# Mutating a nanobody against a four-helix bundle copper-binding protein

The target, a four-helix bundle copper-binding protein from Flavobacteriaceae (possibly one domain of it): MKKEALISILYKCVAKCYHCADACLEEPMDMSNCIRLNNVCATTCNALAEVLSTNFKETSGLINFCFFVCQQCEKECEQHTNNHCQVCAQACKECANACQEYLQEHD

The starting nanobody: QVQLQESGGGLVQPGGSLRLSCAASGSTFFMYIKGWYRQAPGKQREPVAISISSRSINYAEPVKGRFTISRDNAQNKVYLQMNSLKPEDTAVYYCWLGHPYRDEESWGQGTQVTVSS

Backbone model:
């Protein structure tokens, strides 16, 4: 996988996670854990995308953490039937898979 | 969970070399911290080499320059190349994986390395 492809997937995940966190605020049930995980995931994906856009070499730790967070966010979101949660779970799954593929090829 | 199996131990003369291999089963090998520990008779188990990533590796002082840890992510394997072996290196060697974000670890069964004339 090319670095530019991973960056594109990360930014897509950022957008879906921030949207999901915001949409969860309008739900009548307690979505606190979903909101928190979506915000953590979005922040992490954004930070990784920015670092990958530089020539900084030591990125494997941040990619590994991003993989871990995306998996947790996917698991949390797929437990909810809300459309924004299911869309976010898909995006987090794709992002986690991209992080894993990139690490296995470059670490 | 992740199961580990070591191989490559044995008897070798001082100054010789051995390569230990550790085969990991499980889907998330790539994310774990990889390491080798050893336990000599009558001593506590001690770290020999710890690889946080391909670029972040710590060796115990007695083995620096002689031992090299490496990995093969495609085959889910961890290696320990041991050169210039000394009688003091005689121990059971254990493969180890540590989860970087949770209190979780896996140990192999151990493989005997004996350095003797």
């Amino acid at each position: 996988m090319k670095k530019e492809a991973l960056i594109s997937i990360l930014y897509k995940c950022v957008a879906k996670c921030y949207h999901c966190a915001d949409a969860c605020l309008e739900e009548p049930m307690d979505m606190s854990n979903c909101i928190r995980l979506n915000n953590v995931c979005a922040t992490t994906c954004n930070a990784l995308a920015e670092v990958l856009s530089t020539n900084f070499k030591e990125t494997s730790g941040l990619i590994n953490f991003c993989f871990f967070v995306c998996q947790q966010c996917e698991k949390e979101c797929e437990q909810h039937t809300n459309n924004h949660c299911q869309v976010c779970a898909q995006a987090c799954k794709e992002c986690a898979n991209a992080c894993q593929e990139y690490l296995q090829e470059h670490d | 969970q992740v199961q580990l199996q070591e191989s490559g131990g044995g008897l070798v003369q001082p100054g010789g070399s051995l390569r230990l291999s550790c085969a990991a089963s499980g889907s998330t090998f790539f994310m774990y911290i990889k390491g080798w520990y050893r336990q000599a008779p009558g001593k506590q188990r001690e770290p020999v080499a710890i690889s946080i990533s391909s670029r972040s590796i710590n060796y115990a002082e007695p083995v620096k320059g002689r031992f090299t840890i490496s990995r093969d992510n495609a085959q889910n394997k961890v290696y320990l190349q041991m050169n210039s072996l000394k009688p003091e290196d005689t121990a059971v060697y254990y493969c180890w994986l540590g989860h970087p974000y949770r209190d979780e670890e896996s140990w192999g069964q151990g493989t005997q390395v004996t350095v003797s004339s």

The target's site combines a helical patch, including N64, F65, F67 and F68, with Q100, L103 and Q104 on another helix and the charged loop residues K57, E58 and D107. Numbering is sequential along each chain, with no antibody scheme.

Every structure and binding change here is a model's prediction, not a measurement. Each mutant is built on the running best and compared with it.

## S27->G/S53->K

Problem: What happens with glycine in CDR1 and lysine in CDR2?

Solution: Predicted binding is weaker, and the starting design stays. Binder S27 only grazes target Q100, and S53 grazes target S60 and D107. The mutant has no reliable pose, and these light contacts do not explain the loss.

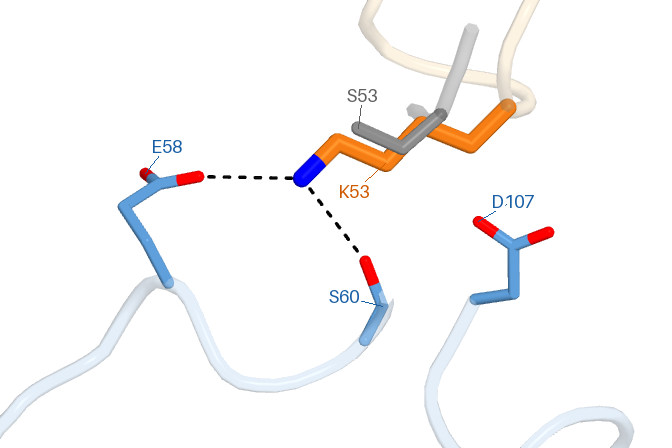
S53->K near target E58, S60 and D107, with the old side chain gray, the new one orange and target residues blue. These views use one predicted model apiece and draw its polar contacts as dashes; the text follows the consensus of the predictions, so the two can differ.

## F30->Y/S53->K

Problem: What if that lysine comes with a tyrosine in CDR1?

Solution: The mutant is far less likely to bind, by the model, and is dropped. Binder F30 rests against target F67, Q100, L103 and Q104, where an added hydroxyl might fit poorly. No dependable pose remains, and S53->K may share the blame.

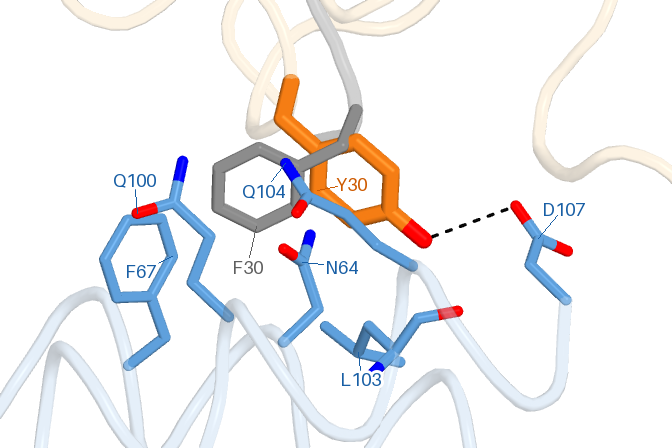
F30->Y with target F67, Q100, L103 and Q104.

## Y101->K

Problem: Can lysine replace this CDR3 tyrosine?

Solution: The mutation is expected to hurt badly and is not kept. Binder Y101 packs against target N64, F65 and F68, and hydrogen bonds to N64 and the F65 backbone. A flexible, charged chain probably cannot replace that ring, and the model cannot place the mutant confidently.

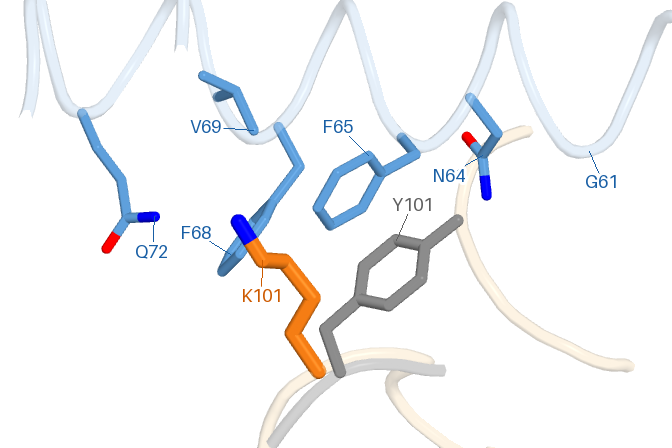
Y101->K laid onto the earlier design's pose, with target N64, F65 and F68.

## F30->I

Problem: How does a branched aliphatic side chain fare here in CDR1?

Solution: Predicted binding is stronger, making this the running best. Binder I30 keeps phenylalanine's contacts with target L103 and Q104 but gives up F67 and Q100. Meanwhile, binder S27 gains a backbone hydrogen bond to target Q100. The smaller hydrophobic group may let the loop settle better.

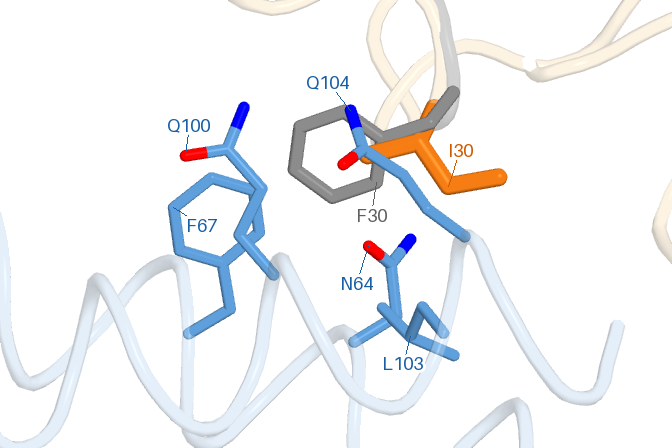
F30->I with target F67, Q100, L103 and Q104.

## S53->N/R102->E

Problem: What follows from an amide in CDR2 and a charge reversal in CDR3?

Solution: The pair is expected to help, and both are carried forward. Binder N53, like serine, only brushes target S60 and D107. Binder E102 still lies against target F68 but loses arginine's hydrogen bond to Q72, while binder M31 gains packing on target N64. That packing may contribute, but neither mutation can be credited alone.

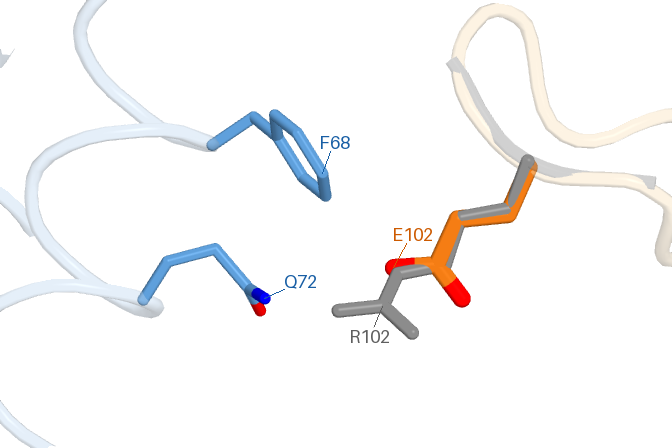
R102->E with target F68 and Q72.

## T28->L

Problem: Does a larger, greasier residue in CDR1 matter?

Solution: Predicted binding is essentially unchanged, so the running best stands. Binder T28 skims target F67, Q71 and Q100, whereas leucine packs against F67. However, binder framework residue N73 loses a hydrogen bond to the target Q104 backbone, which may offset the gain.

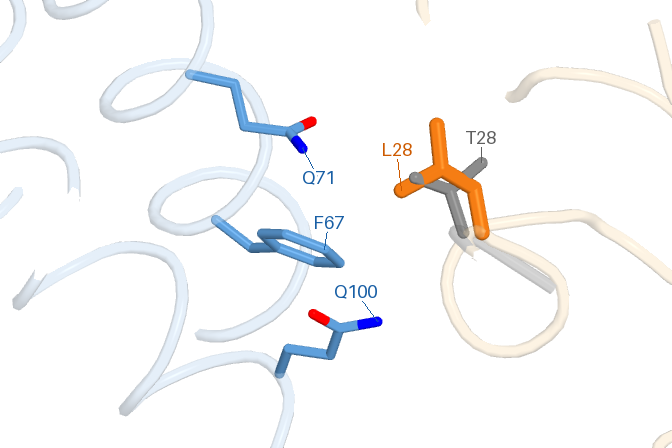
T28->L with target F67, Q71 and Q100.

## M31->Y

Problem: Can an aromatic ring stand in for this CDR1 methionine?

Solution: By the model, binding becomes much less likely, and methionine stays. Binder M31 makes a backbone hydrogen bond to target N64 and nestles against N64, F67 and F68. The mutant lacks a convincing pose, perhaps because a rigid ring cannot follow the same contour.

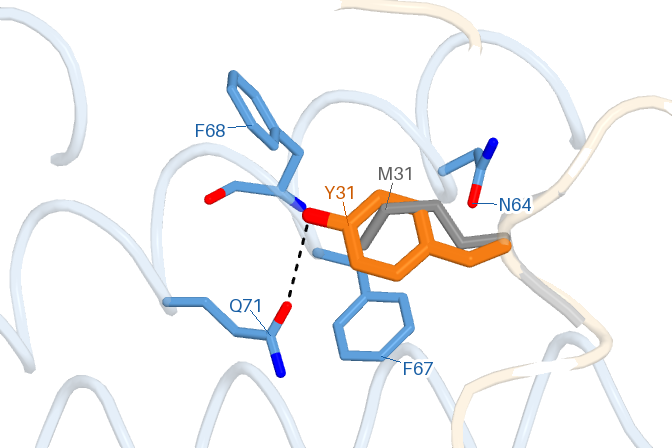
M31->Y with target N64, F67 and F68.

## Y101->K

Problem: How does this CDR3 lysine fare in the current running best?

Solution: Predicted binding is again far weaker, with no trustworthy pose, and tyrosine stays. Binder Y101 still packs and hydrogen bonds at the target's N64, F65 and F68 patch, and the mutations adopted since evidently do not compensate for removing it.

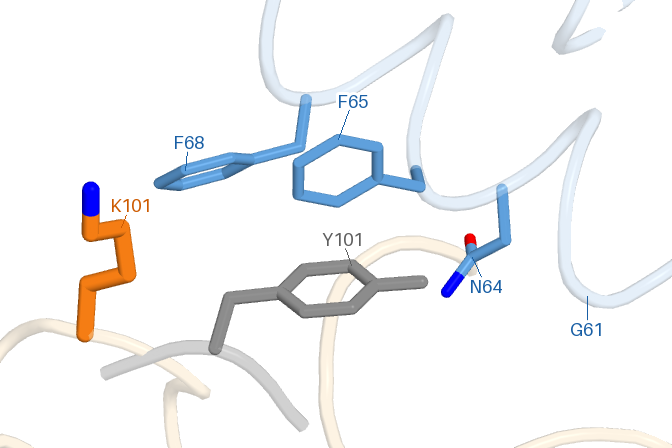
Y101->K with target G61, N64, F65 and F68.

## R55->Q/Y101->W

Problem: What about a neutral amide in CDR2 with a larger ring in CDR3?

Solution: This combination is expected to hurt greatly and is discarded. Binder R55 hydrogen bonds to the target K57 backbone and forms a salt bridge with E58, which glutamine cannot make. Tryptophan lacks the hydroxyl of binder Y101 and needs more room. Either could explain why no firm pose emerges.

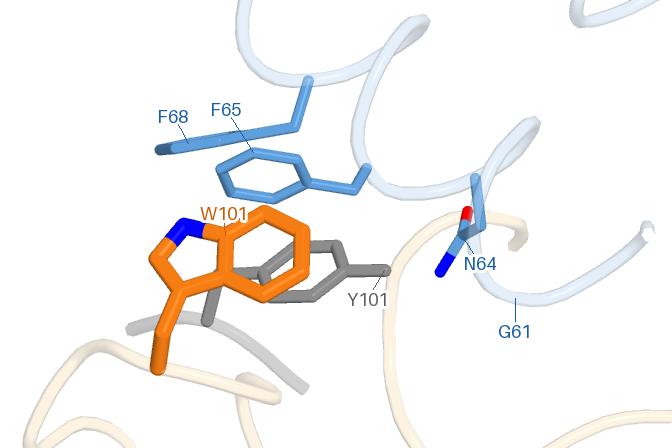
Y101->W with target N64, F65 and F68.

## S56->R

Problem: What does an extra positive charge do in CDR2?

Solution: The mutant is about as likely to bind, by the model, and is not adopted. Binder S56 has no steady target contact, and arginine only grazes target E58, without a salt bridge. Binder Y101 also loses its hydrogen bond to target N64, with little apparent net effect.

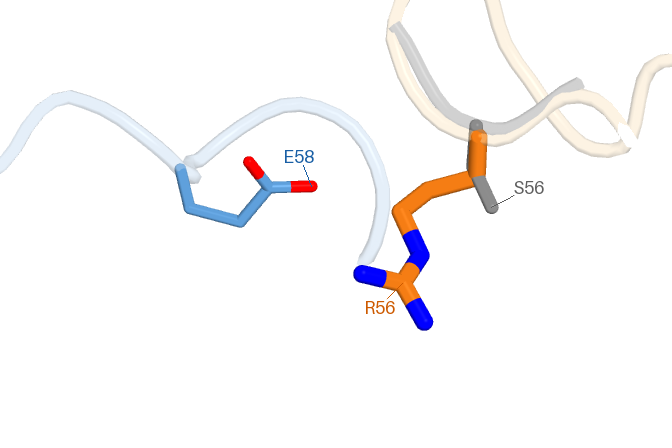
S56->R near target E58.

## H99->D/Y101->E

Problem: How do two acids fare in CDR3?

Solution: Predicted binding is much weaker, and neither is kept. Binder H99 and Y101 both lean on target F68. Carboxylates are costly to bury against phenylalanines, a plausible reason the pose becomes uncertain, though their separate effects are unknown.

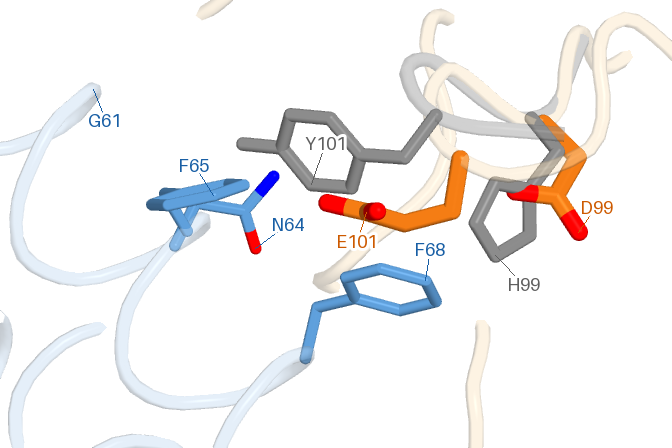
H99->D/Y101->E laid onto the earlier design's pose, with target N64, F65 and F68.

## M31->L

Problem: Is leucine interchangeable with methionine in CDR1?

Solution: The swap is expected to hurt, so the running best holds. Binder L31 keeps the backbone hydrogen bond to target N64 and packing on F67, but no longer packs on N64 or F68. Taken with M31->Y, this suggests that methionine's slender, flexible reach matters.

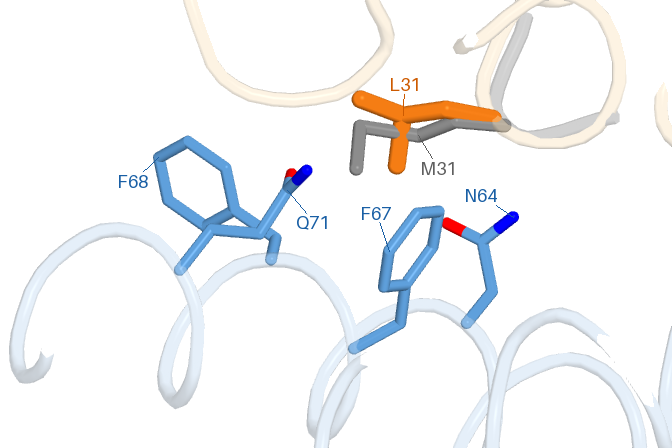
M31->L with target N64, F67 and F68.

## N53->H

Problem: What does an imidazole ring do in CDR2?

Solution: The model makes this mutant less likely to bind, and asparagine stays. Binder H53 packs against target S60, where asparagine only brushes S60 and D107. The closer contact does not explain the decline.

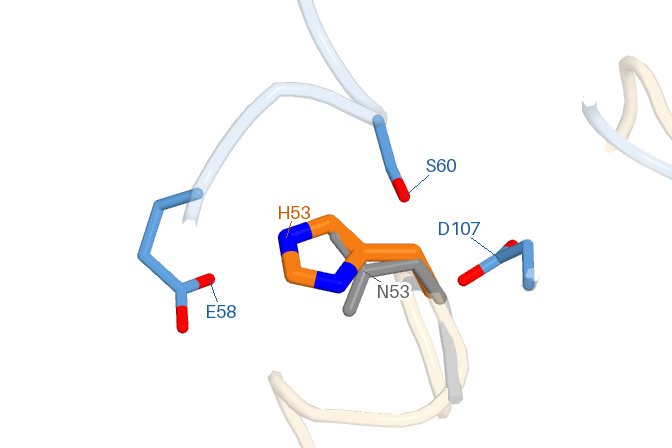
N53->H with target E58, S60 and D107.

## T28->V/I30->P

Problem: What happens with valine and proline together in CDR1?

Solution: Predicted binding is far weaker, and the pair is set aside. Binder T28 makes only glancing contacts, but I30 packs on target L103 and Q104. Proline could disturb that packing and reshape the loop, although valine may also contribute. No reliable pose is available to check.

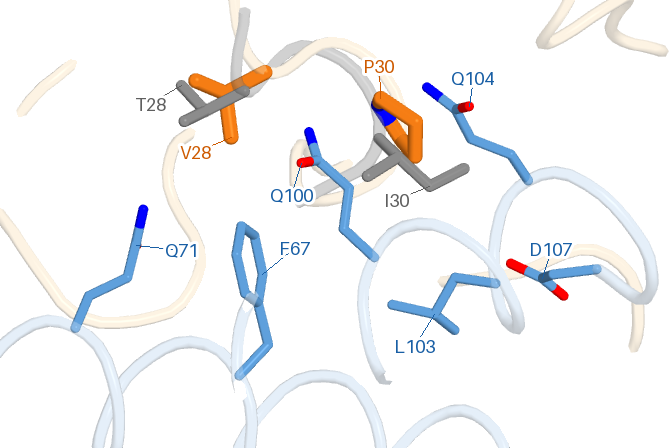
T28->V/I30->P with target F67, Q100, L103 and Q104.

## I30->T/N53->G

Problem: How do smaller residues fare in CDR1 and CDR2?

Solution: Together they are expected to hurt severely, and neither is retained. Threonine puts a hydroxyl where binder I30 meets target L103, while glycine removes the side chain near target S60 and may loosen CDR2. The pose is uncertain, and either mutation could be responsible.

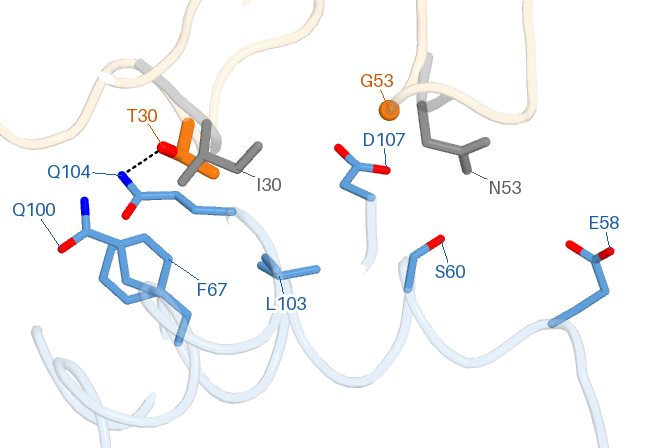
I30->T/N53->G with target S60, L103, Q104 and D107.

## R55->P/Y101->R

Problem: What about proline in CDR2 and arginine in CDR3?

Solution: The mutant is much less likely to bind, by the model, and the running best remains. Proline cannot reproduce binder R55's bonds to target K57 and E58, and arginine replaces the binder Y101 ring with a charge beside target F65 and F68. Both changes may contribute to the lack of a settled pose.

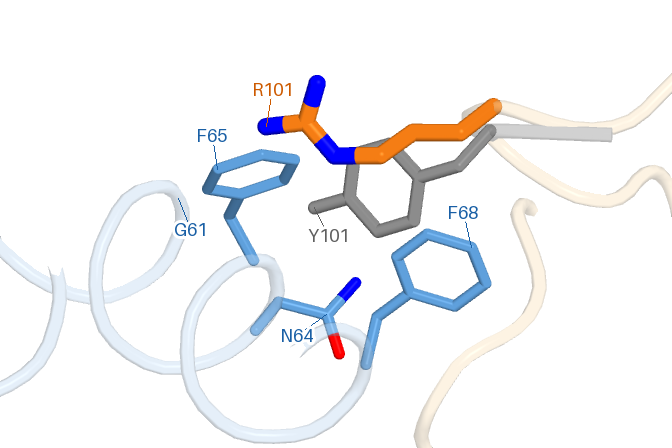
Y101->R laid onto the earlier design's pose, with target N64, F65 and F68.

## T28->L/I52->E

Problem: What if the CDR1 leucine is paired with an acid in CDR2?

Solution: Predicted binding is stronger, and this becomes the running best. Binder L28 again packs on target F67, and binder N53 now packs on target S60. Neither isoleucine nor glutamate at binder position 52 touches the target steadily. Since T28->L alone was neutral, I52->E seems to matter, alone or with leucine, perhaps by repositioning CDR2.

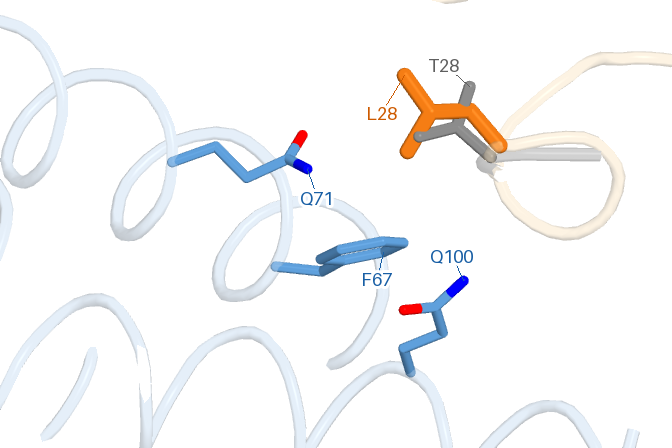
T28->L with target F67, Q71 and Q100.

## The resulting design

The overall best carries T28->L/F30->I/I52->E/S53->N/R102->E. Its predicted binding is far stronger than the starting design's, and its modelled interface is confident.

Its sequence: QVQLQESGGGLVQPGGSLRLSCAASGSLFIMYIKGWYRQAPGKQREPVAISENSRSINYAEPVKGRFTISRDNAQNKVYLQMNSLKPEDTAVYYCWLGHPYEDEESWGQGTQVTVSS

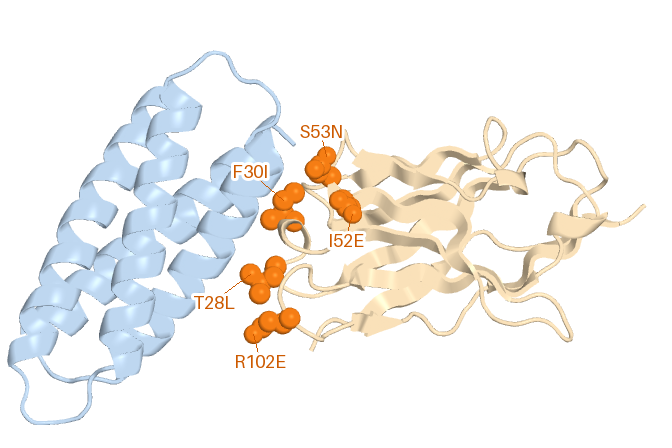
The whole final complex, with the target pale blue, the binder pale orange and side chains that differ from the start as orange spheres.

## What this target wants

The predictions favor close-fitting cover for target N64, F65, F67 and F68. Binder Y101 supplies a ring and a hydrogen bond to the F65 backbone, while M31 supplies flexible hydrophobic reach. Binder L28 adds packing on F67, and H99 and E102 lie against F68. At target L103 and Q104, the model prefers isoleucine to phenylalanine at binder position 30.

Around this patch, the favored design makes polar contacts. Binder R55 pairs with target E58, binder S54, R71 and N73 engage target D107, and binder S27 makes a backbone hydrogen bond to target Q100. Binder N53 and E52 each arrive in a favorable pair, so their individual value is less certain.

The predictions argue against lysine at binder position 101, leucine or tyrosine at 31, and histidine at 53. Other replacements of binder Y101, loss of R55, lysine at 53, and tyrosine, proline or threonine at 30 also look unfavorable, though these appear only alongside other mutations.